A tyrosine on one target helix lay at the heart of this site, with a second tyrosine and a phenylalanine completing an aromatic patch edged by positive charges. The target was a bacterial NADPH-dependent FMN reductase-like domain-containing protein, and the binder was a nanobody.

Target sequence: MKILILNASPRRHGTISQAVERFADGANYSHLGDFSDDTQVEIVNVNDLKFSPCRGCMQCRKCGHCCLPEDDAHRVAEKIAACDVLVVAAPVYWGNMPGTLKTLFDRMVYALMSESRLGIPKPLHKGKDAYIITSCTTPFPFNFFCRQTSGLVAALKEILGTSGFKIRGKVVIPGTKAKKGLPAYAGKCAYRLGFSLSI

Starting nanobody: QLQLVESGGGLVQAGGSMRLSCAASGSDDDYVDGWHRQAPGKQRELVAAIYDDVIQYDDSVKGRFTISRDNTKNTVYLQMNSLKVEDTAVYYCARVDVEPDGRLYWGQGTQVTVSS

Every structure and every effect on binding described here came from computation, not experiment. Residues are numbered sequentially along each chain, not by an antibody scheme. Each mutant was built on and compared with the template, the best design so far.

Once aspartate 58 was changed to glutamate, the binder was predicted to be neither tighter nor weaker. This CDR2 residue had only grazed the target's Ile199, and glutamate found no lasting partner, so little seemed to be at stake. The template kept aspartate.

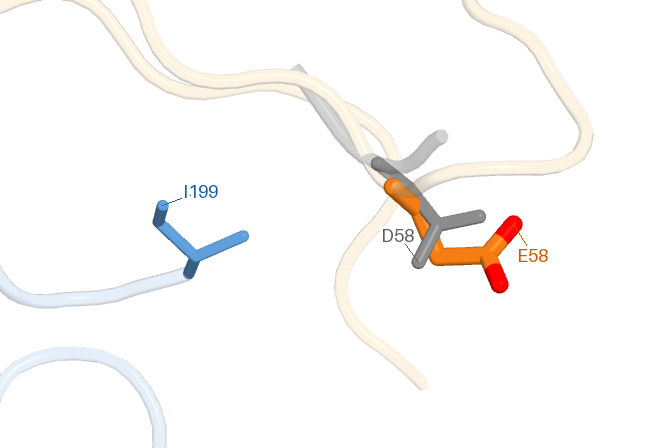
Aspartate 58 to glutamate near target Ile199, with the old side chain gray, the new one orange and the target blue. Only one of the repeated predictions is pictured each time, with dashes for its possible hydrogen bonds; some don't hold up in repeat predictions, and the text doesn't count them.

Applied together, valine 96 to alanine and proline 100 to arginine strongly disfavored predicted binding. In CDR3, the valine had rested against target Tyr29 and Leu32, and the proline against target Arg22. The mutant could not be placed reliably. Lost hydrophobic contact or repulsion between arginines could have been responsible.

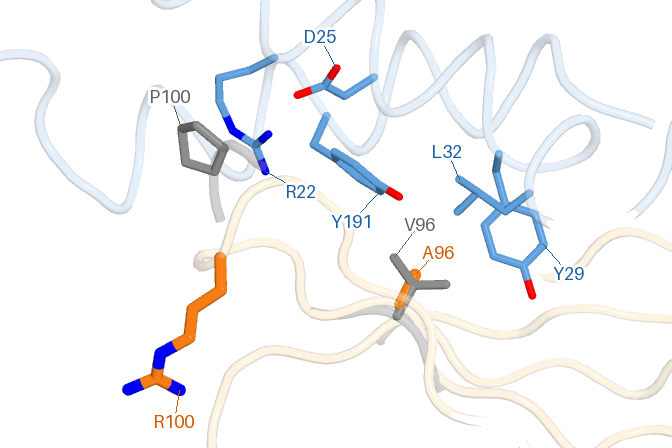
Valine 96 to alanine and proline 100 to arginine, laid onto the template's pose near target Arg22, Tyr29 and Leu32.

The valine 98 to glutamine swap sharply reduced predicted affinity. This CDR3 valine had leaned on target Tyr191 while its backbone hydrogen-bonded to target Arg22. No dependable complex emerged, perhaps because a longer, polar side chain suited the aromatic ring poorly.

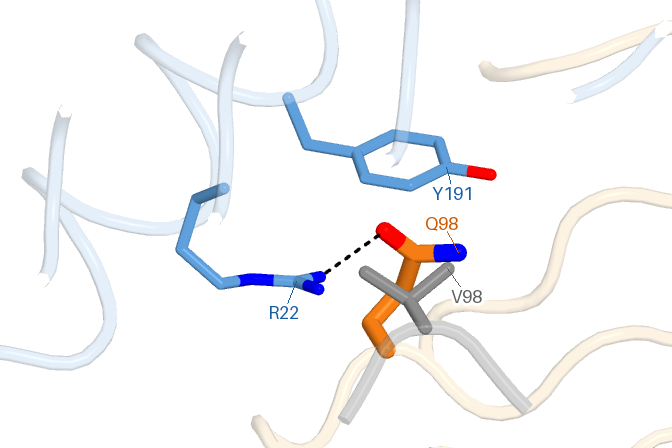
Valine 98 to glutamine beside target Arg22 and Tyr191.

Aspartate 30 to glutamate with valine 96 to isoleucine was a heavy loser for modelled binding. The CDR1 aspartate had brushed target Lys188, and the valine had met target Tyr29 and Leu32. Each swap added just one carbon, yet the binder's placement became uncertain, and neither could be blamed alone.

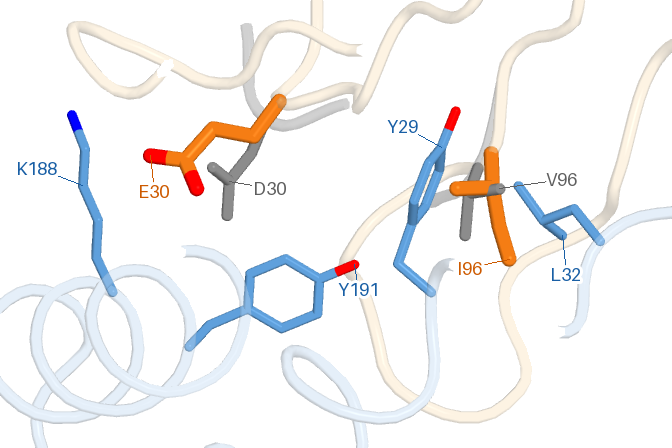
Aspartate 30 to glutamate and valine 96 to isoleucine, with target Tyr29, Leu32, Lys188 and Tyr191.

Once glycine 102 became glutamine, the binder was predicted to be tighter. Glycine had made no stable contact from this CDR3 position, whereas glutamine lay against target Asp25 and Leu32 and hydrogen-bonded to the aspartate. Its reach and its amide probably explained the gain. This mutant became the template.

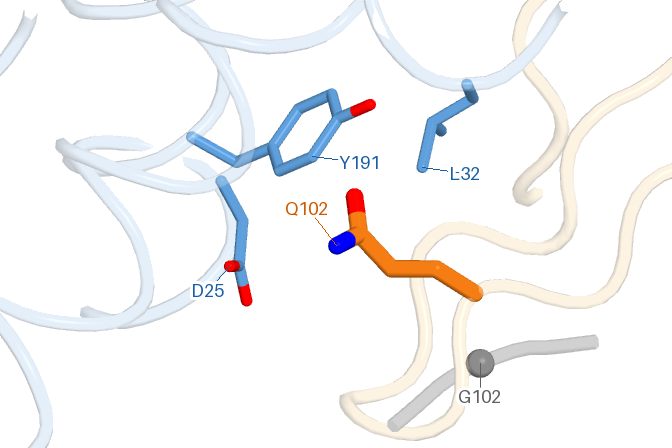
Glycine 102 to glutamine near target Asp25, Leu32 and Tyr191.

Applied to the new template, aspartate 33 to lysine with valine 54 to glutamine greatly disfavored computed binding. The CDR1 aspartate had lacked a steady partner, but the CDR2 valine had nestled among target Arg192, Phe195 and Ser196. With no trustworthy complex, the charge reversal could not be separated from the loss of a compact hydrophobic group.

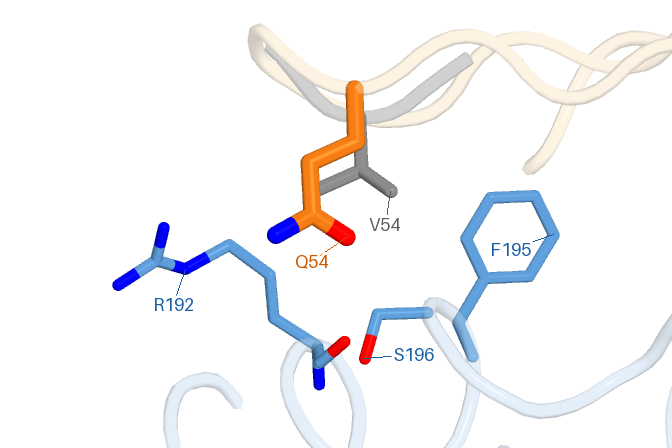
Valine 54 to glutamine beside target Arg192, Phe195 and Ser196.

The glutamine 56 to histidine swap reduced predicted affinity. This CDR2 glutamine had hydrogen-bonded to the target backbone at Phe195 and Ser196. Histidine kept those bonds and added one to the backbone of target Ser198, but no longer lay against target Ile199, and binder Gln102 lost its bond to target Asp25. The new bond apparently did not repay the losses.

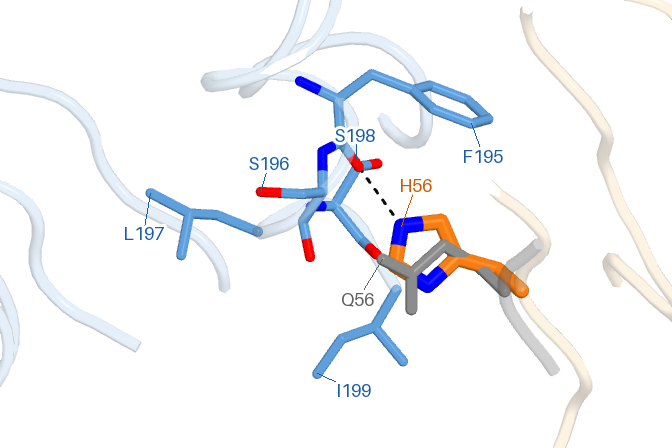
Glutamine 56 to histidine along target residues Phe195 to Ile199.

On its own, aspartate 30 to glutamate was a loser for modelled binding. In this template the aspartate formed a salt bridge with target Lys188. Glutamate still touched the lysine but lost the bridge, and the bond from binder Gln102 to target Asp25 also vanished. The extra length may have misplaced the charge.

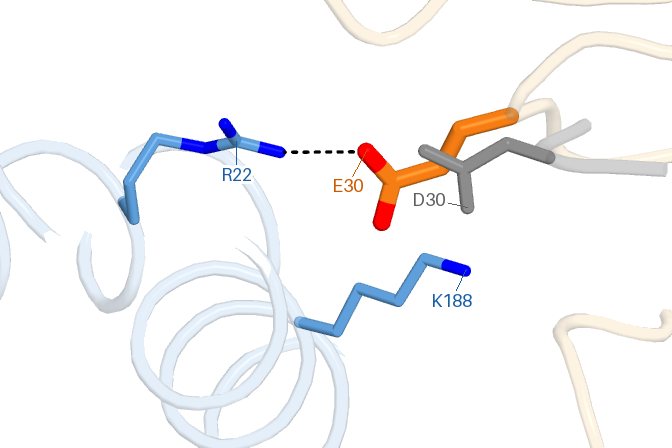
Aspartate 30 to glutamate with target Arg22 and Lys188.

Once valine 54 became histidine, the binder was predicted to be far weaker. Valine's fit against target Arg192, Phe195 and Ser196 gave way to an uncertain arrangement. Histidine, like the glutamine tried earlier, is larger and more polar, suggesting that this spot preferred a small nonpolar group.

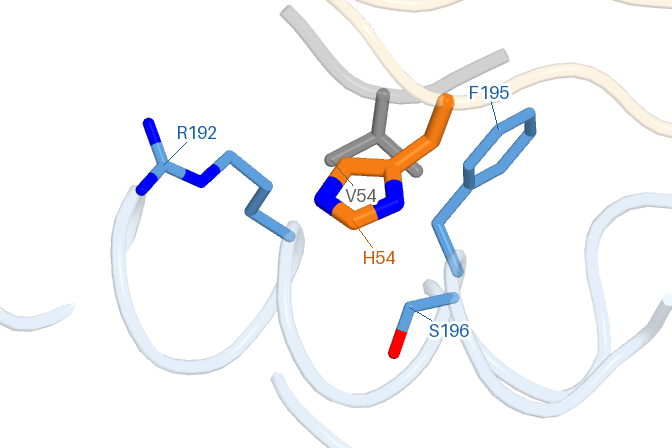
Valine 54 to histidine beside target Arg192, Phe195 and Ser196.

Applied as a pair, valine 32 to glutamate and isoleucine 50 to tyrosine strongly disfavored predicted binding. The CDR1 valine had touched target Tyr29, Tyr191 and Phe195, while the CDR2 isoleucine only skimmed the last of these. No convincing complex was found. Burying a charge among aromatic rings was a plausible cost, though the bulky new tyrosine may also have contributed.

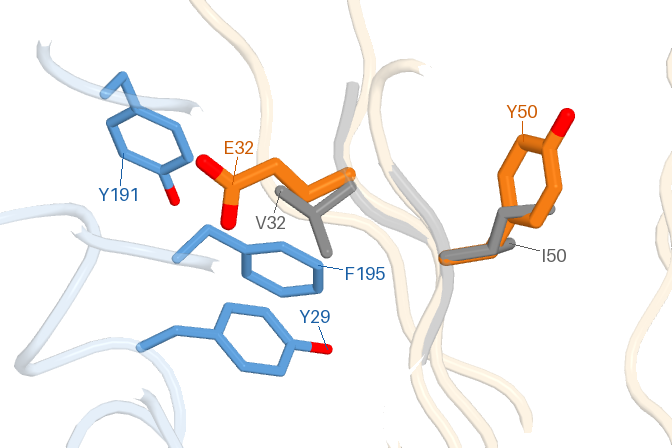
Valine 32 to glutamate and isoleucine 50 to tyrosine, laid onto the template's pose near target Tyr29, Tyr191 and Phe195.

The double swap of valine 32 to alanine and isoleucine 55 to threonine enhanced predicted affinity. Of the target's three rings, alanine touched only Tyr29 in this model, and CDR2 position 55 had no steady contact before or after. The binder's framework Leu46 newly met target Ser30. The binder may have settled differently, but the contacts did not reveal which swap helped. Both entered the template.

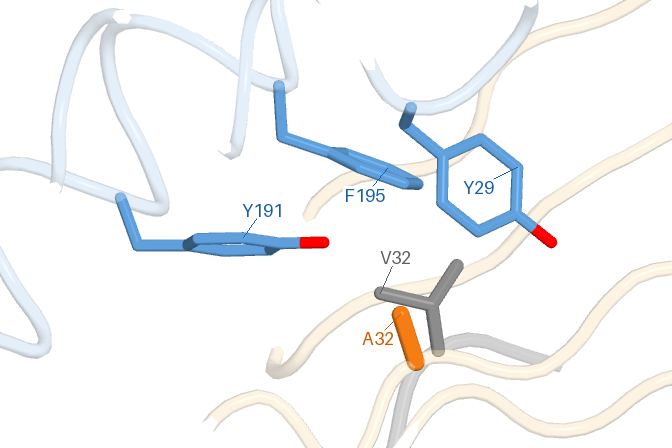
Valine 32 to alanine among target Tyr29, Tyr191 and Phe195.

Arginine 103 to aspartate was a heavy loser for computed binding. Neither residue held any lasting contact with the target from this CDR3 position, so the contacts did not explain the result.

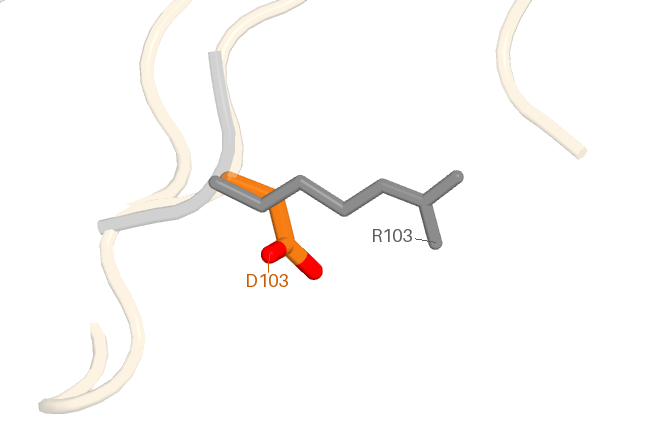
Arginine 103 to aspartate, with no target residue close enough to draw.

Once aspartate 30 to serine and tyrosine 51 to arginine were introduced, the binder was predicted to be much weaker. The aspartate had touched target Lys188, and the CDR2 tyrosine had spanned target Tyr191, Arg192 and Phe195. The mutant had no reliable placement. Both swaps made the binder more positive opposite a basic stretch of helix, which may have compounded the loss of the ring.

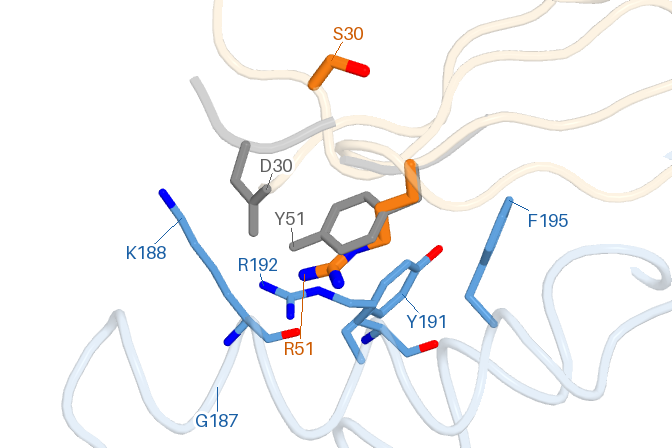
Aspartate 30 to serine and tyrosine 51 to arginine, laid onto the template's pose near target Lys188, Tyr191, Arg192 and Phe195.

Applied to the template, aspartate 30 to tyrosine greatly disfavored modelled binding. Tyrosine still lay against target Lys188, now joined by binder Tyr51 and Asp52, and binder His36 reached target Phe35. However, binder Leu46 and Trp106 parted from target Ser30 and Gly33, respectively, and binder Gln56 lost its bond to the backbone of target Phe195. The large ring may have shifted the whole interface.

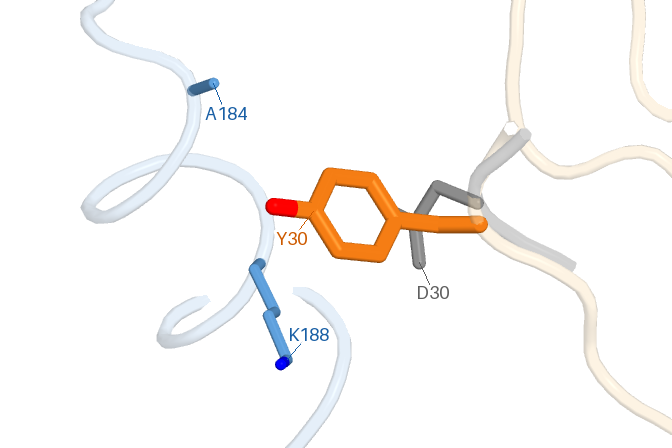
Aspartate 30 to tyrosine near target Ala184 and Lys188.

The glutamate 99 to threonine swap enhanced predicted affinity. It gave up a CDR3 salt bridge with target Arg22, leaving only glancing contact with that residue and target Asp25, and binder Gln56 lost its bond to the backbone of target Phe195. In exchange, binder Pro100 settled against target Arg22, and the backbone of binder Asp33 hydrogen-bonded to target Tyr29. Better seating of the loops may have outweighed the bridge. Threonine joined the template.

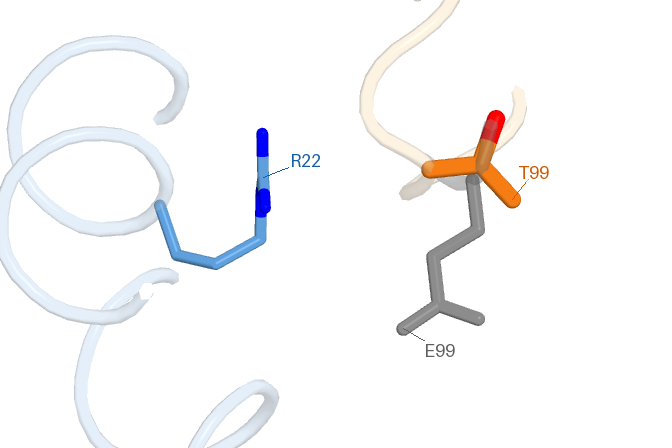
Glutamate 99 to threonine beside target Arg22.

Tyrosine 51 to isoleucine lost heavily in predicted binding. Isoleucine kept contact with target Tyr191, Arg192 and Phe195 and added Lys188, which also gained a salt bridge from binder Asp52. Binder Gln56 and Gln102 regained contacts too. Yet binder Ala32 lost a contact it had by then made with target Tyr191, and binder Asp53 lost its salt bridge to target Arg192. These trades did not clearly explain so large a drop, though a flat ring may simply have fitted better.

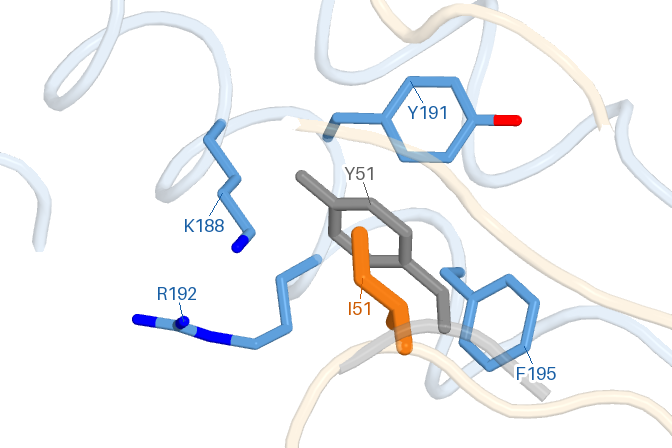
Tyrosine 51 to isoleucine among target Lys188, Tyr191, Arg192 and Phe195.

The best design in the series carried valine 32 to alanine, isoleucine 55 to threonine, glutamate 99 to threonine and glycine 102 to glutamine. It ranked far above the start in predicted binding, and its interface was modelled with confidence.

Final nanobody: QLQLVESGGGLVQAGGSMRLSCAASGSDDDYADGWHRQAPGKQRELVAAIYDDVTQYDDSVKGRFTISRDNTKNTVYLQMNSLKVEDTAVYYCARVDVTPDQRLYWGQGTQVTVSS

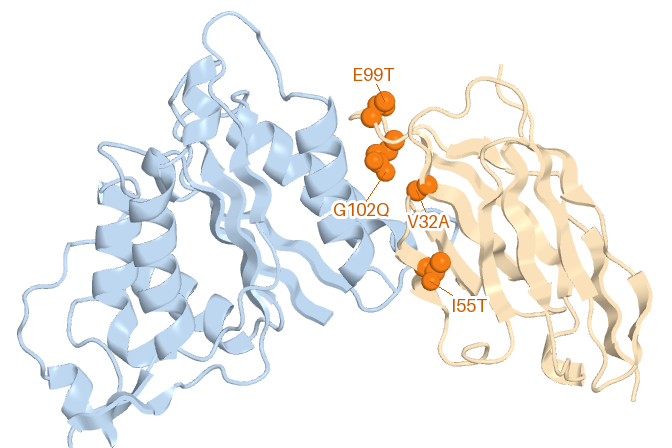
The final complex, with the target pale blue, the binder pale orange and side chains that differ from the start as orange spheres.

Overall, the predictions favored a binder that covered the target's Tyr29, Leu32, Tyr191 and Phe195 with modest nonpolar side chains and one aromatic ring. Binder Ala32, Val54, Val96, Val98 and Tyr51 filled those roles, alongside the untested Leu46, Ala49 and Leu104. Around that core, the favored binder offered Gln56 to the target backbone, Gln102 to target Asp25 and a short acidic Asp30 to target Lys188. Its Asp52 and Asp53, never varied, paired with target Arg192, while threonine outranked a salt-bridging glutamate at binder position 99.

The predictions argued against larger polar residues at binder positions 54 and 98, longer or bulkier ones at 30, histidine at 56, loss of the ring at 51 and charge reversal at 103. Less certainly, because those swaps came in pairs, they also discouraged a charge at 32 and resizing the valine at 96.